The surface of RecX that the binder covered was mostly helical, with aromatic and aliphatic side chains around a serine, flanked by arginines and, farther along, a glutamate. The target, regulatory protein RecX, came from Caldanaerobacter subterraneus subsp. tengcongensis.

Target sequence: MLITRIIKREKSSKYDVFIDGEYAFTCDAETFFMLGIEEGKEITSEQYKYYVNYIEAKEAKNHAFRLLSRKMLTEKQLADKLKLKGFSEEAIGEAVSKAKEYDYVNDENYAKFFVEEKMQSLYSRRRIYYELLKRGVEKEIIEKVLESIYPHEKEVEVIRQIVEKKKNSHREIQKLKKYLYTNGFEIENIEKALNLT

Starting design, a 90-residue minibinder: GLTFPQQIARVRRMAREATDDMGEDHIIIFLRPIAYTSGNRRMVRAFRRFHRRLDREQRAARRAGASAAQLRRLFKRLVRGVVRDLIRAA

Predicted structure:
């Protein structure tokens, strides 16, 4: 295979590389110089595959960091977004591994923030658990974070806040208990919150 | 793990060294958990204001034809602001 033409883009530091007269790939200046790309260079099929894989891995990593700068994500959410962008499983794996190495994606940190936010929104512990599980956080992490940040006594306090907001709307204790149970609150915590005074 | 003063010092070093969008992304990603895992709602609000303001002002600057140097200066100014706000909230 022969590198026949290289076009430097004027508005970006990117290079379009042509092999055997046809467009092959685009790379940034760092990659261009690192790989030793030049017109007239003959390359093997193995070198070509190496170039394409190197470029894709770098692009996947850069896109991963851009996504993470926009929003806190779980490892699963990051991988899923990269898959939707069209990256290979190998490139996704490398990007996620690098993000984890830098501590830029961390499911425990995500869970801590999520629990704090949803506790303020008066979610039950059970609802938070299943929402985090759906987002791909491992159950051991979810249990650890809930135990630390949202213990059962805090859920009793959250139920009391809900009861205060609904005291003019729900006069019968059995109707209020059913409402709370349906929203995922633990029956023992409901009973504690309702039996004060 | 880094202490809060060490986290701030690292953010300041990263801001001095950043020369492109990737360097800026690394700073944003590093800053967020400082606020979000703190248990301090004032710190969370400070980061959210910073991030919203950065997004708004970068868009406006790009629409106005800002140079790369102008965007870097804008970013560094906003980082100094959120660092100050985080220190005050801590």
């Amino acid at each position: 295979m022969l590198i026949t033409r290289i076009i430097k883009r004027e508005k970006s530091s990117k290079y379009d590389v042509f092999i055997d007269g046809e467009y092959a790939f685009t790379c940034d200046a760092e990659t261009f110089f690192m790989l030793g790309i030049e017109e007239g260079k003959e390359i093997t099929s193995e070198q070509y595959k190496y170039y394409v894989n190197y470029i894709e891995a770098k692009e996947a990593k850069n896109h991963a960091f851009r996504l993470l700068s926009r929003k806190m994500l779980t490892e699963k959410q990051l991988a899923d977004k990269l898959k939707l962008k069209g990256f290979s499983e190998e490139a996704i794996g490398e990007a996620v591994s690098k993000a984890k190495e830098y501590d830029y994606v961390n499911d425990e940190n995500y869970a801590k923030f999520f629990v704090e936010e949803k506790m303020q929104s008066l979610y039950s512990r059970r609802r938070i658990y299943y929402e985090l599980l759906k987002r791909g956080v491992e159950k051991e992490i979810i249990e650890k974070v809930l135990e630390s940040i949202y213990p059962h006594e805090k859920e009793v306090e959250v139920i009391r806040q809900i009861v205060e907001k609904k005291k003019n709307s729900h006069r019968e204790i059995q109707k209020l208990k059913k409402y709370l149970y349906t929203n995922g609150f633990e029956i023992e915590n409901i009973e504690k919150a309702l039996n004060l005074t | 793990g880094l202490t809060f003063p060490q986290q701030i010092a690292r953010v300041r070093r990263m801001a001095r060294e950043a020369t492109d969008d990737m360097g800026e992304d690394h700073i944003i990603i590093f800053l967020r958990p400082i606020a979000y895992t703190s248990g301090n709602r004032r710190m969370v609000r400070a980061f959210r204001r910073f991030h919203r303001r950065l997004d708004r002002e970068q868009r406006a600057a790009r629409r106005a034809g800002a140079s790369a140097a102008q965007l870097r200066r804008l970013f560094k100014r906003l980082v100094r602001g959120v660092v100050r706000d985080l220190i005050r909230a801590a």

The binder's second helix lay along target Phe65, Leu68, Ser69 and Tyr104, while its third reached target Arg70 and Glu117. All structures and binding effects described here were inferred by computation, and none was observed experimentally. Each trial mutated the best design so far, called the reference, and was compared with it.

## Trial 1: R10K and D21E

Binder Asp21, in helix 2, formed a salt bridge with target Arg66, while Arg10, in helix 1, had no lasting contact. The mutant ranked higher and became the reference. Glu21 kept the bridge and Lys10 stayed free. The longer acid may have reached Arg66 more comfortably, but the contacts did not explain the gain.

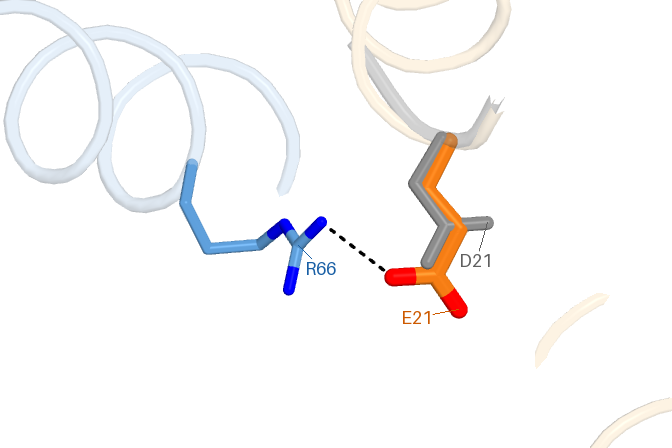
D21E beside target Arg66, with the old side chain gray, the new one orange and the target blue. Here and below, any dashes link polar atoms that lie close in one sampled model; the text counts only contacts that most of the models share.

## Trial 2: T37N and R48E

Binder Thr37 rested against target Asn109, and Arg48 paired with target Glu117. The ranking was essentially unchanged, so the reference stayed. Asn37 added a hydrogen bond to the Asn109 backbone. Glu48 lost the salt bridge, but binder Arg41 took up Glu117, possibly compensating.

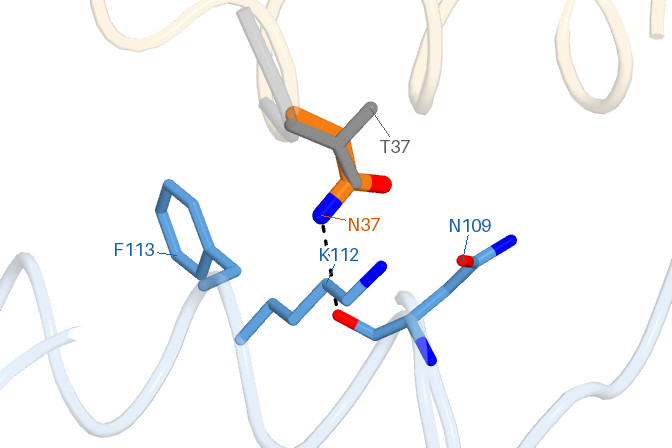
T37N with target Asn109, Lys112 and Phe113.

## Trial 3: H26V and R48K

Binder His26 sat among target Phe65, Tyr102 and Tyr104, hydrogen bonding to the last, and Arg48 bridged to target Glu117. The pair was predicted to weaken binding greatly and was dropped. Lys48 preserved the bridge, whereas Val26 lost Tyr102 and the hydrogen bond, and binder Arg41 left target Gln120. Valine was probably too short and nonpolar for these tyrosines.

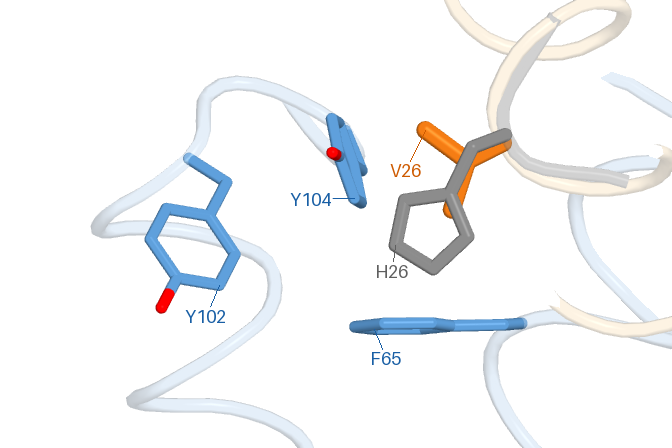
H26V with target Phe65, Tyr102 and Tyr104.

## Trial 4: I29V and H51W

Binder Ile29 nestled against target Phe65, Leu68, Ser69 and Tyr104. His51, in helix 3, touched target Arg70 and hydrogen bonded to the Ser69 backbone. This design ranked far lower and was discarded. Val29 no longer reached Phe65, and Trp51 kept only the Arg70 contact. Looser central packing, the missing hydrogen bond or both could have been responsible.

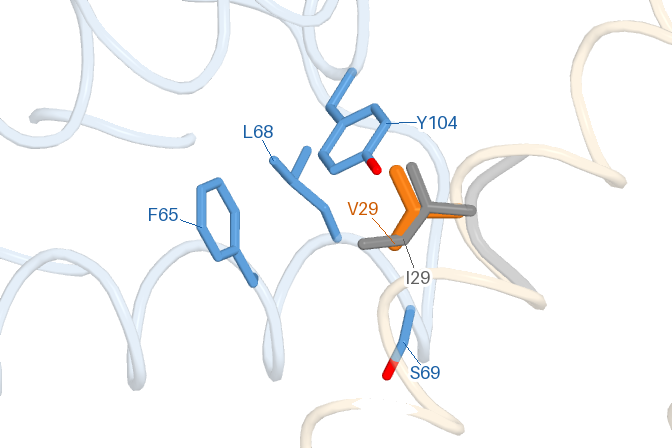
I29V with target Phe65, Leu68, Ser69 and Tyr104.

## Trial 5: D25N and H26E

Binder Asp25 formed a salt bridge with target Arg66 and a hydrogen bond with Ser69, while His26 occupied the target's aromatic cluster. Predicted binding held level, leaving the reference in place. Asn25 retained Ser69 but lost Arg66, and binder Thr37 gained target Lys112. Glu26 lost Tyr102 yet, unlike valine, hydrogen bonded to Tyr104, suggesting that this bond mattered more than the histidine ring.

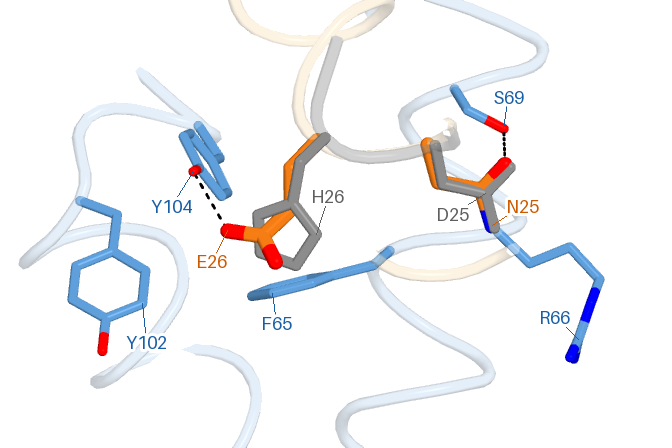
D25N and H26E with target Phe65, Arg66, Ser69, Tyr102 and Tyr104.

## Trial 6: K10R and H51N

Binder Lys10 had no stable partner, and His51 engaged target Ser69 and Arg70. These mutations were predicted to diminish binding sharply and were not kept. Neither new residue held a contact. Since K10R only restored a starting residue outside the interface, the likelier cause was that asparagine fell short of the target.

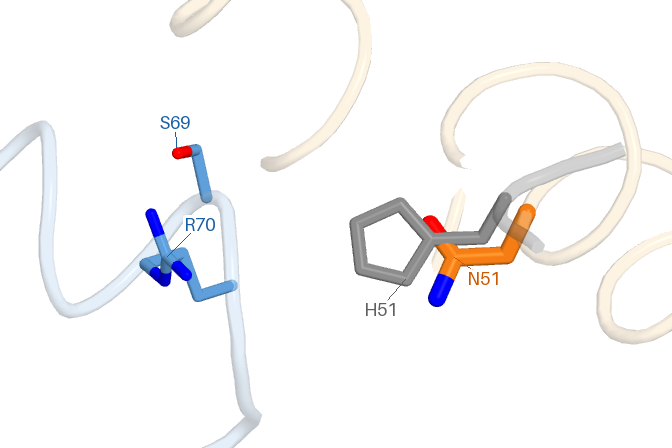
H51N with target Ser69 and Arg70.

## Trial 7: M14I and R41S

Binder Met14 grazed target Tyr104, and Arg41 leaned on target Gln120. The variant ranked far lower and was set aside. Both contacts disappeared. Serine presumably lacked the reach and charge that suited arginine near target Glu117, although the branched Ile14 might also have disturbed helix 1.

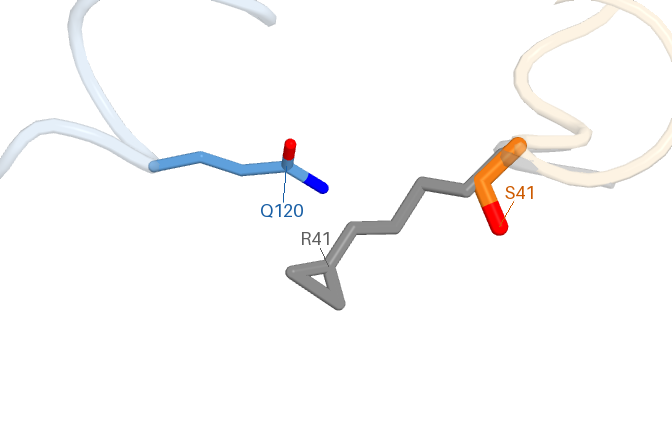
R41S with target Gln120.

## Trial 8: R13E and F47Y

Neither Arg13, in binder helix 1, nor Phe47, in helix 3, consistently touched RecX. The design ranked about level with the reference, which was retained. Both replacements also stayed clear of the target, which probably explained the tolerance, though binder Glu21 now packed against target Arg66.

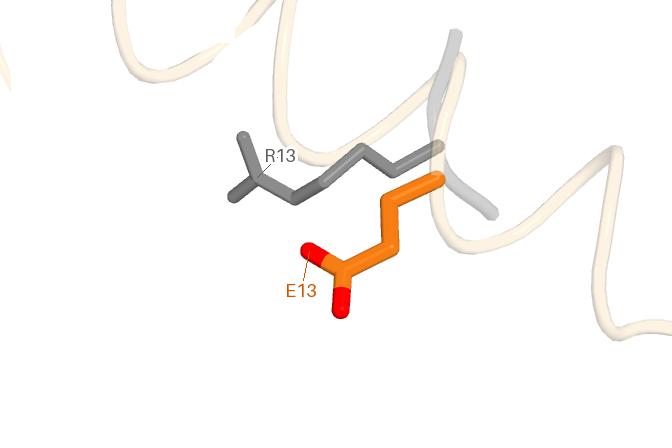
R13E, with no target residue near enough to be drawn.

## Trial 9: A18V and D25A

Binder Ala18 lay in a loop without a target partner, while Asp25 interacted with target Arg66 and Ser69. The pair was predicted to strengthen binding slightly and was carried forward. Val18 made no lasting contact, Ala25 only brushed target Phe65 and Ser69, and binder Glu21 lost its Arg66 bridge too. Pairing with Arg66 thus appeared dispensable, perhaps because it scarcely repaid the cost of stripping water from the charges.

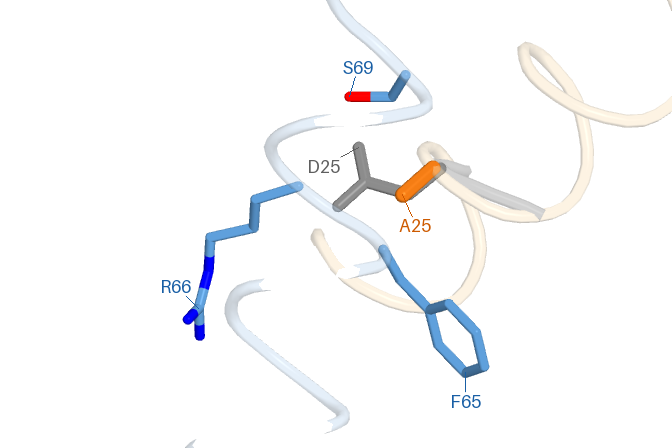
D25A with target Phe65, Arg66 and Ser69.

## Trial 10: A25L and R32H

Binder Ala25 made only glancing contact. Arg32, farther along helix 2, hydrogen bonded to the backbone of target Leu68 and Ser69 and lay against Lys71 and Met72. Ranking higher, the mutant became the reference. Leu25 packed against target Phe65, Arg66 and Ser69, while His32 kept arginine's contacts and added packing on Ser69. Leucine plausibly filled space that alanine had left empty, though its effect was not isolated.

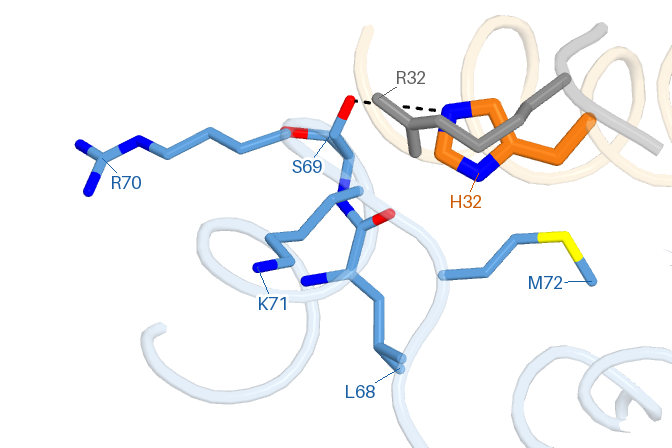
R32H with target Leu68, Ser69, Arg70, Lys71 and Met72.

## Trial 11: L25M and R48N

Binder Leu25 covered target Phe65, Arg66 and Ser69, and Arg48 paired with target Glu117. Predicted binding hardly moved, and the reference stood. Met25 kept Arg66 and Ser69, while Asn48 disengaged. Binder His32 also lost its Ser69 hydrogen bond, and His51 its contact with target Arg70. Methionine seemed an adequate nonpolar substitute, and the Arg48 bridge again looked expendable.

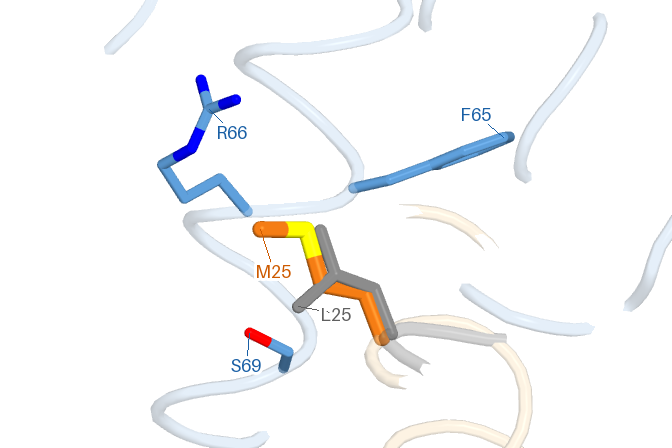
L25M with target Phe65, Arg66 and Ser69.

## Trial 12: L2M and L25D

Binder Leu2 sat in a loop with no steady partner, whereas Leu25 met target Phe65, Arg66 and Ser69. The mutations were predicted to weaken binding and were rejected. Met2 remained free. Asp25 recovered its Arg66 bridge and Ser69 hydrogen bond but missed Phe65, and binder His32 lost its bond to target Leu68. The polar contacts apparently could not replace leucine's packing.

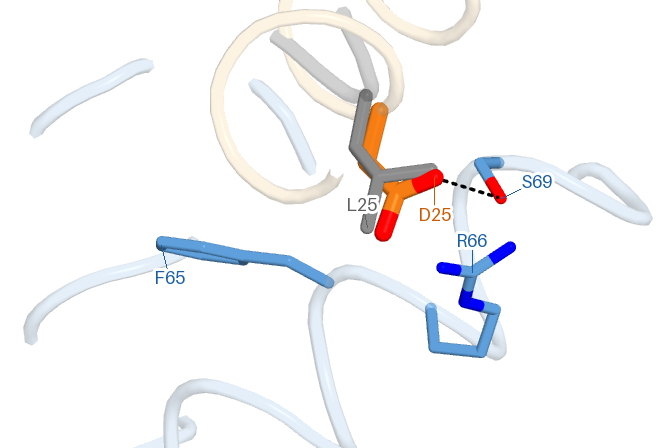
L25D with target Phe65, Arg66 and Ser69.

## Trial 13: R12L and M22E

Binder Arg12 had no regular contact, while Met22 lay against target Asn62 and Phe65. The result ranked far lower and was abandoned. The binder shifted, leaving Glu22 just skimming target Ser12 and Lys14. Binder Arg16 moved onto target Phe65 and Tyr104, while Leu25 lost Arg66 and Ser69 and His26 lost Phe65. Placing a charge against the phenylalanine probably destabilized the original arrangement.

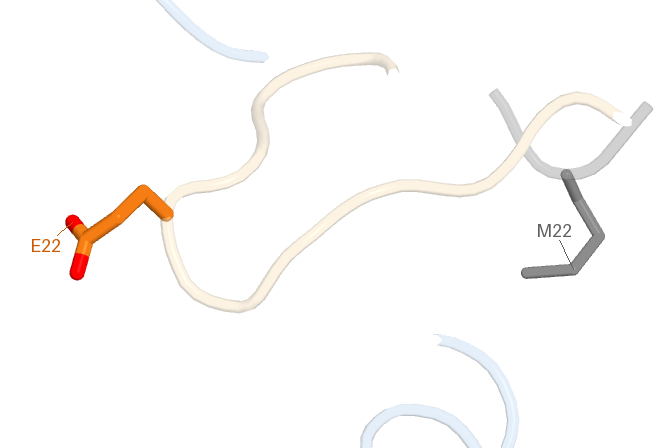
M22E, with the old binder overlaid on the new pose and no target residue close enough to draw.

## Trial 14: H32R and H51Q

Binder His32 held the backbone of target Leu68 and Ser69, and His51 rested on target Arg70. The ranking stayed about even, so neither mutation was adopted. Arg32 extended its backbone bonding to Arg70, Gln51 traded Arg70 packing for a Ser69 backbone bond, and binder His26 lost target Phe65. Gains and losses may have cancelled, with glutamine apparently supplying reach that asparagine had lacked.

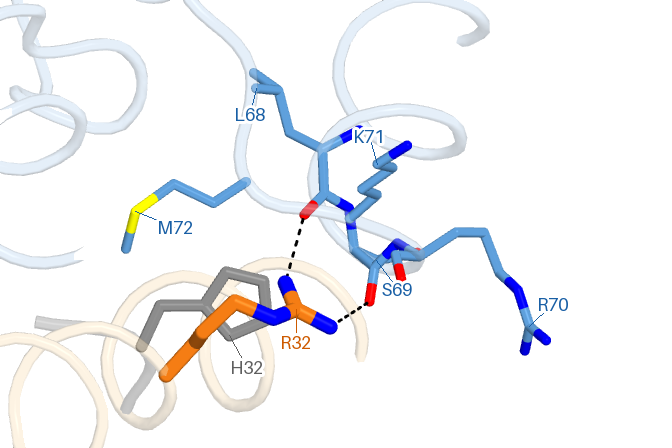
H32R with target Leu68, Ser69, Arg70, Lys71 and Met72.

## Trial 15: T37K and H51Y

Binder Thr37 touched target Asn109 and Lys112, and His51 touched target Arg70. Predicted to diminish binding severely, this pair was dropped. Lys37 lost contact, while Tyr51 stayed on Arg70. Binder Pro33 gained target Phe113, but Leu25 and His32 lost packing on target Ser69, and His32 its Leu68 bond. Repulsion from Lys112 or tyrosine's bulk may have unseated helix 2.

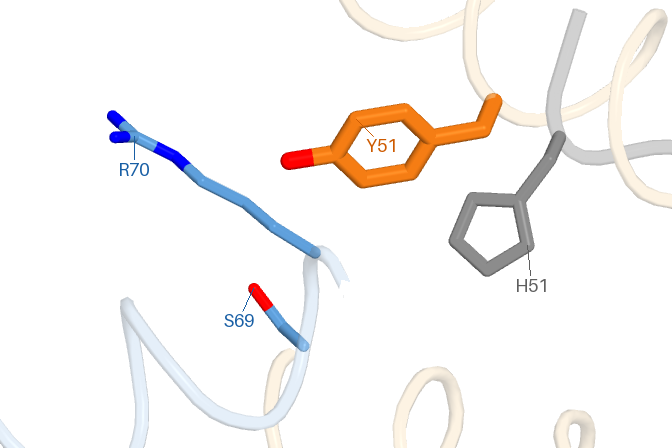
H51Y with target Ser69 and Arg70.

## Trial 16: L25D and Q70E

Binder Leu25 lay across target Phe65, Arg66 and Ser69, while binder Gln70, in helix 4, had no stable contact. The design ranked lower and was not retained. Glu70 stayed free, Asp25 again bonded to Arg66 and Ser69 without reaching Phe65, and binder His32 lost its Ser69 hydrogen bond. A repeated decline with a different companion mutation pointed to aspartate as the cause.

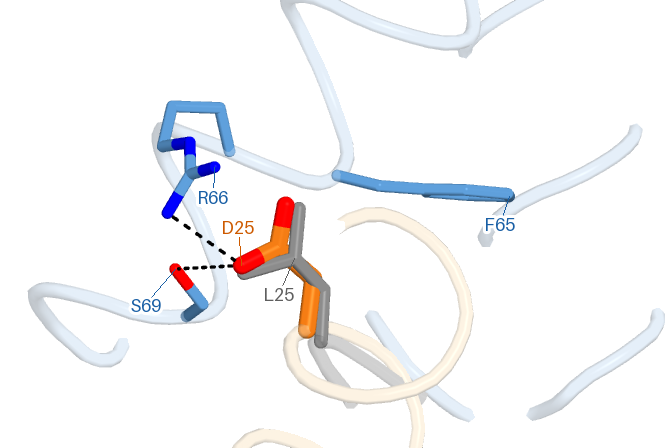
L25D beside target Phe65, Arg66 and Ser69.

## Trial 17: H32R and P33I

Binder His32 bonded to the backbone of target Leu68 and Ser69, and Pro33 only grazed target Asn109. Together the mutations were predicted to boost binding, and both were kept. Arg32 added the target Arg70 backbone, Ile33 packed against target Tyr104, and binder Val44 met target Phe113. Replacing proline may have both regularized the helix and buried more nonpolar surface. H32R had brought no net gain in trial 14, which hinted at a role for Ile33 without isolating it.

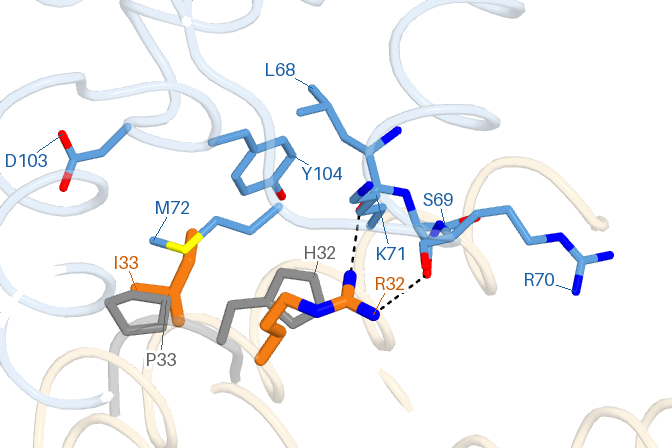
H32R and P33I with target Leu68 through Met72, Asp103 and Tyr104.

## The final design and what RecX favored

The trial 17 design was the best overall and ranked far higher than the start, with a confidently predicted interface. It carried R10K, A18V, D21E, D25L and P33I, position 32 having returned to arginine.

Final sequence: GLTFPQQIAKVRRMAREVTDEMGELHIIIFLRIIAYTSGNRRMVRAFRRFHRRLDREQRAARRAGASAAQLRRLFKRLVRGVVRDLIRAA

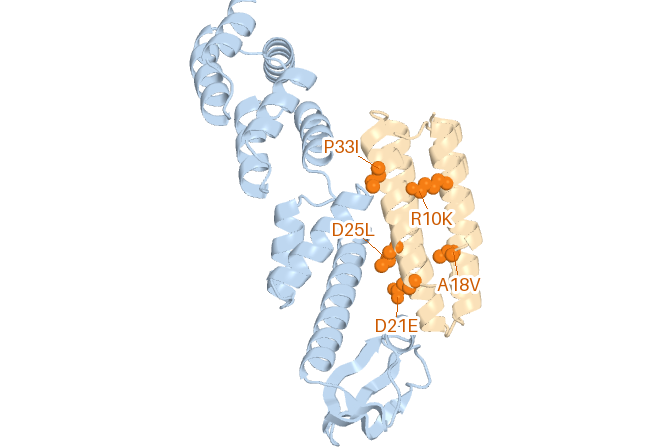
The final complex, with the target pale blue, the binder pale orange and side chains that differ from the start as orange spheres.

The predictions favored a nonpolar face on binder helix 2, with Met22, Leu25, Ile29 and Ile33 covering the target around Phe65, Ser69 and Tyr104. At position 25, leucine or methionine appeared preferable to aspartate, despite its salt bridge. Polar groups seemed most useful as hydrogen-bond partners: histidine or glutamate at 26 for target Tyr104, arginine or histidine at 32 for the target backbone around Ser69, and histidine or glutamine at 51 beside target Ser69 and Arg70. Threonine or asparagine suited position 37, and arginine at 41 looked more valuable than at 48.

The predictions disfavored an acid at 22, valine at 26 or 29, lysine at 37, serine at 41, and asparagine or a large aromatic at 51. Each came with a second mutation, so these cautions remained inferences, with the repeated comparison at position 25 the best supported lesson.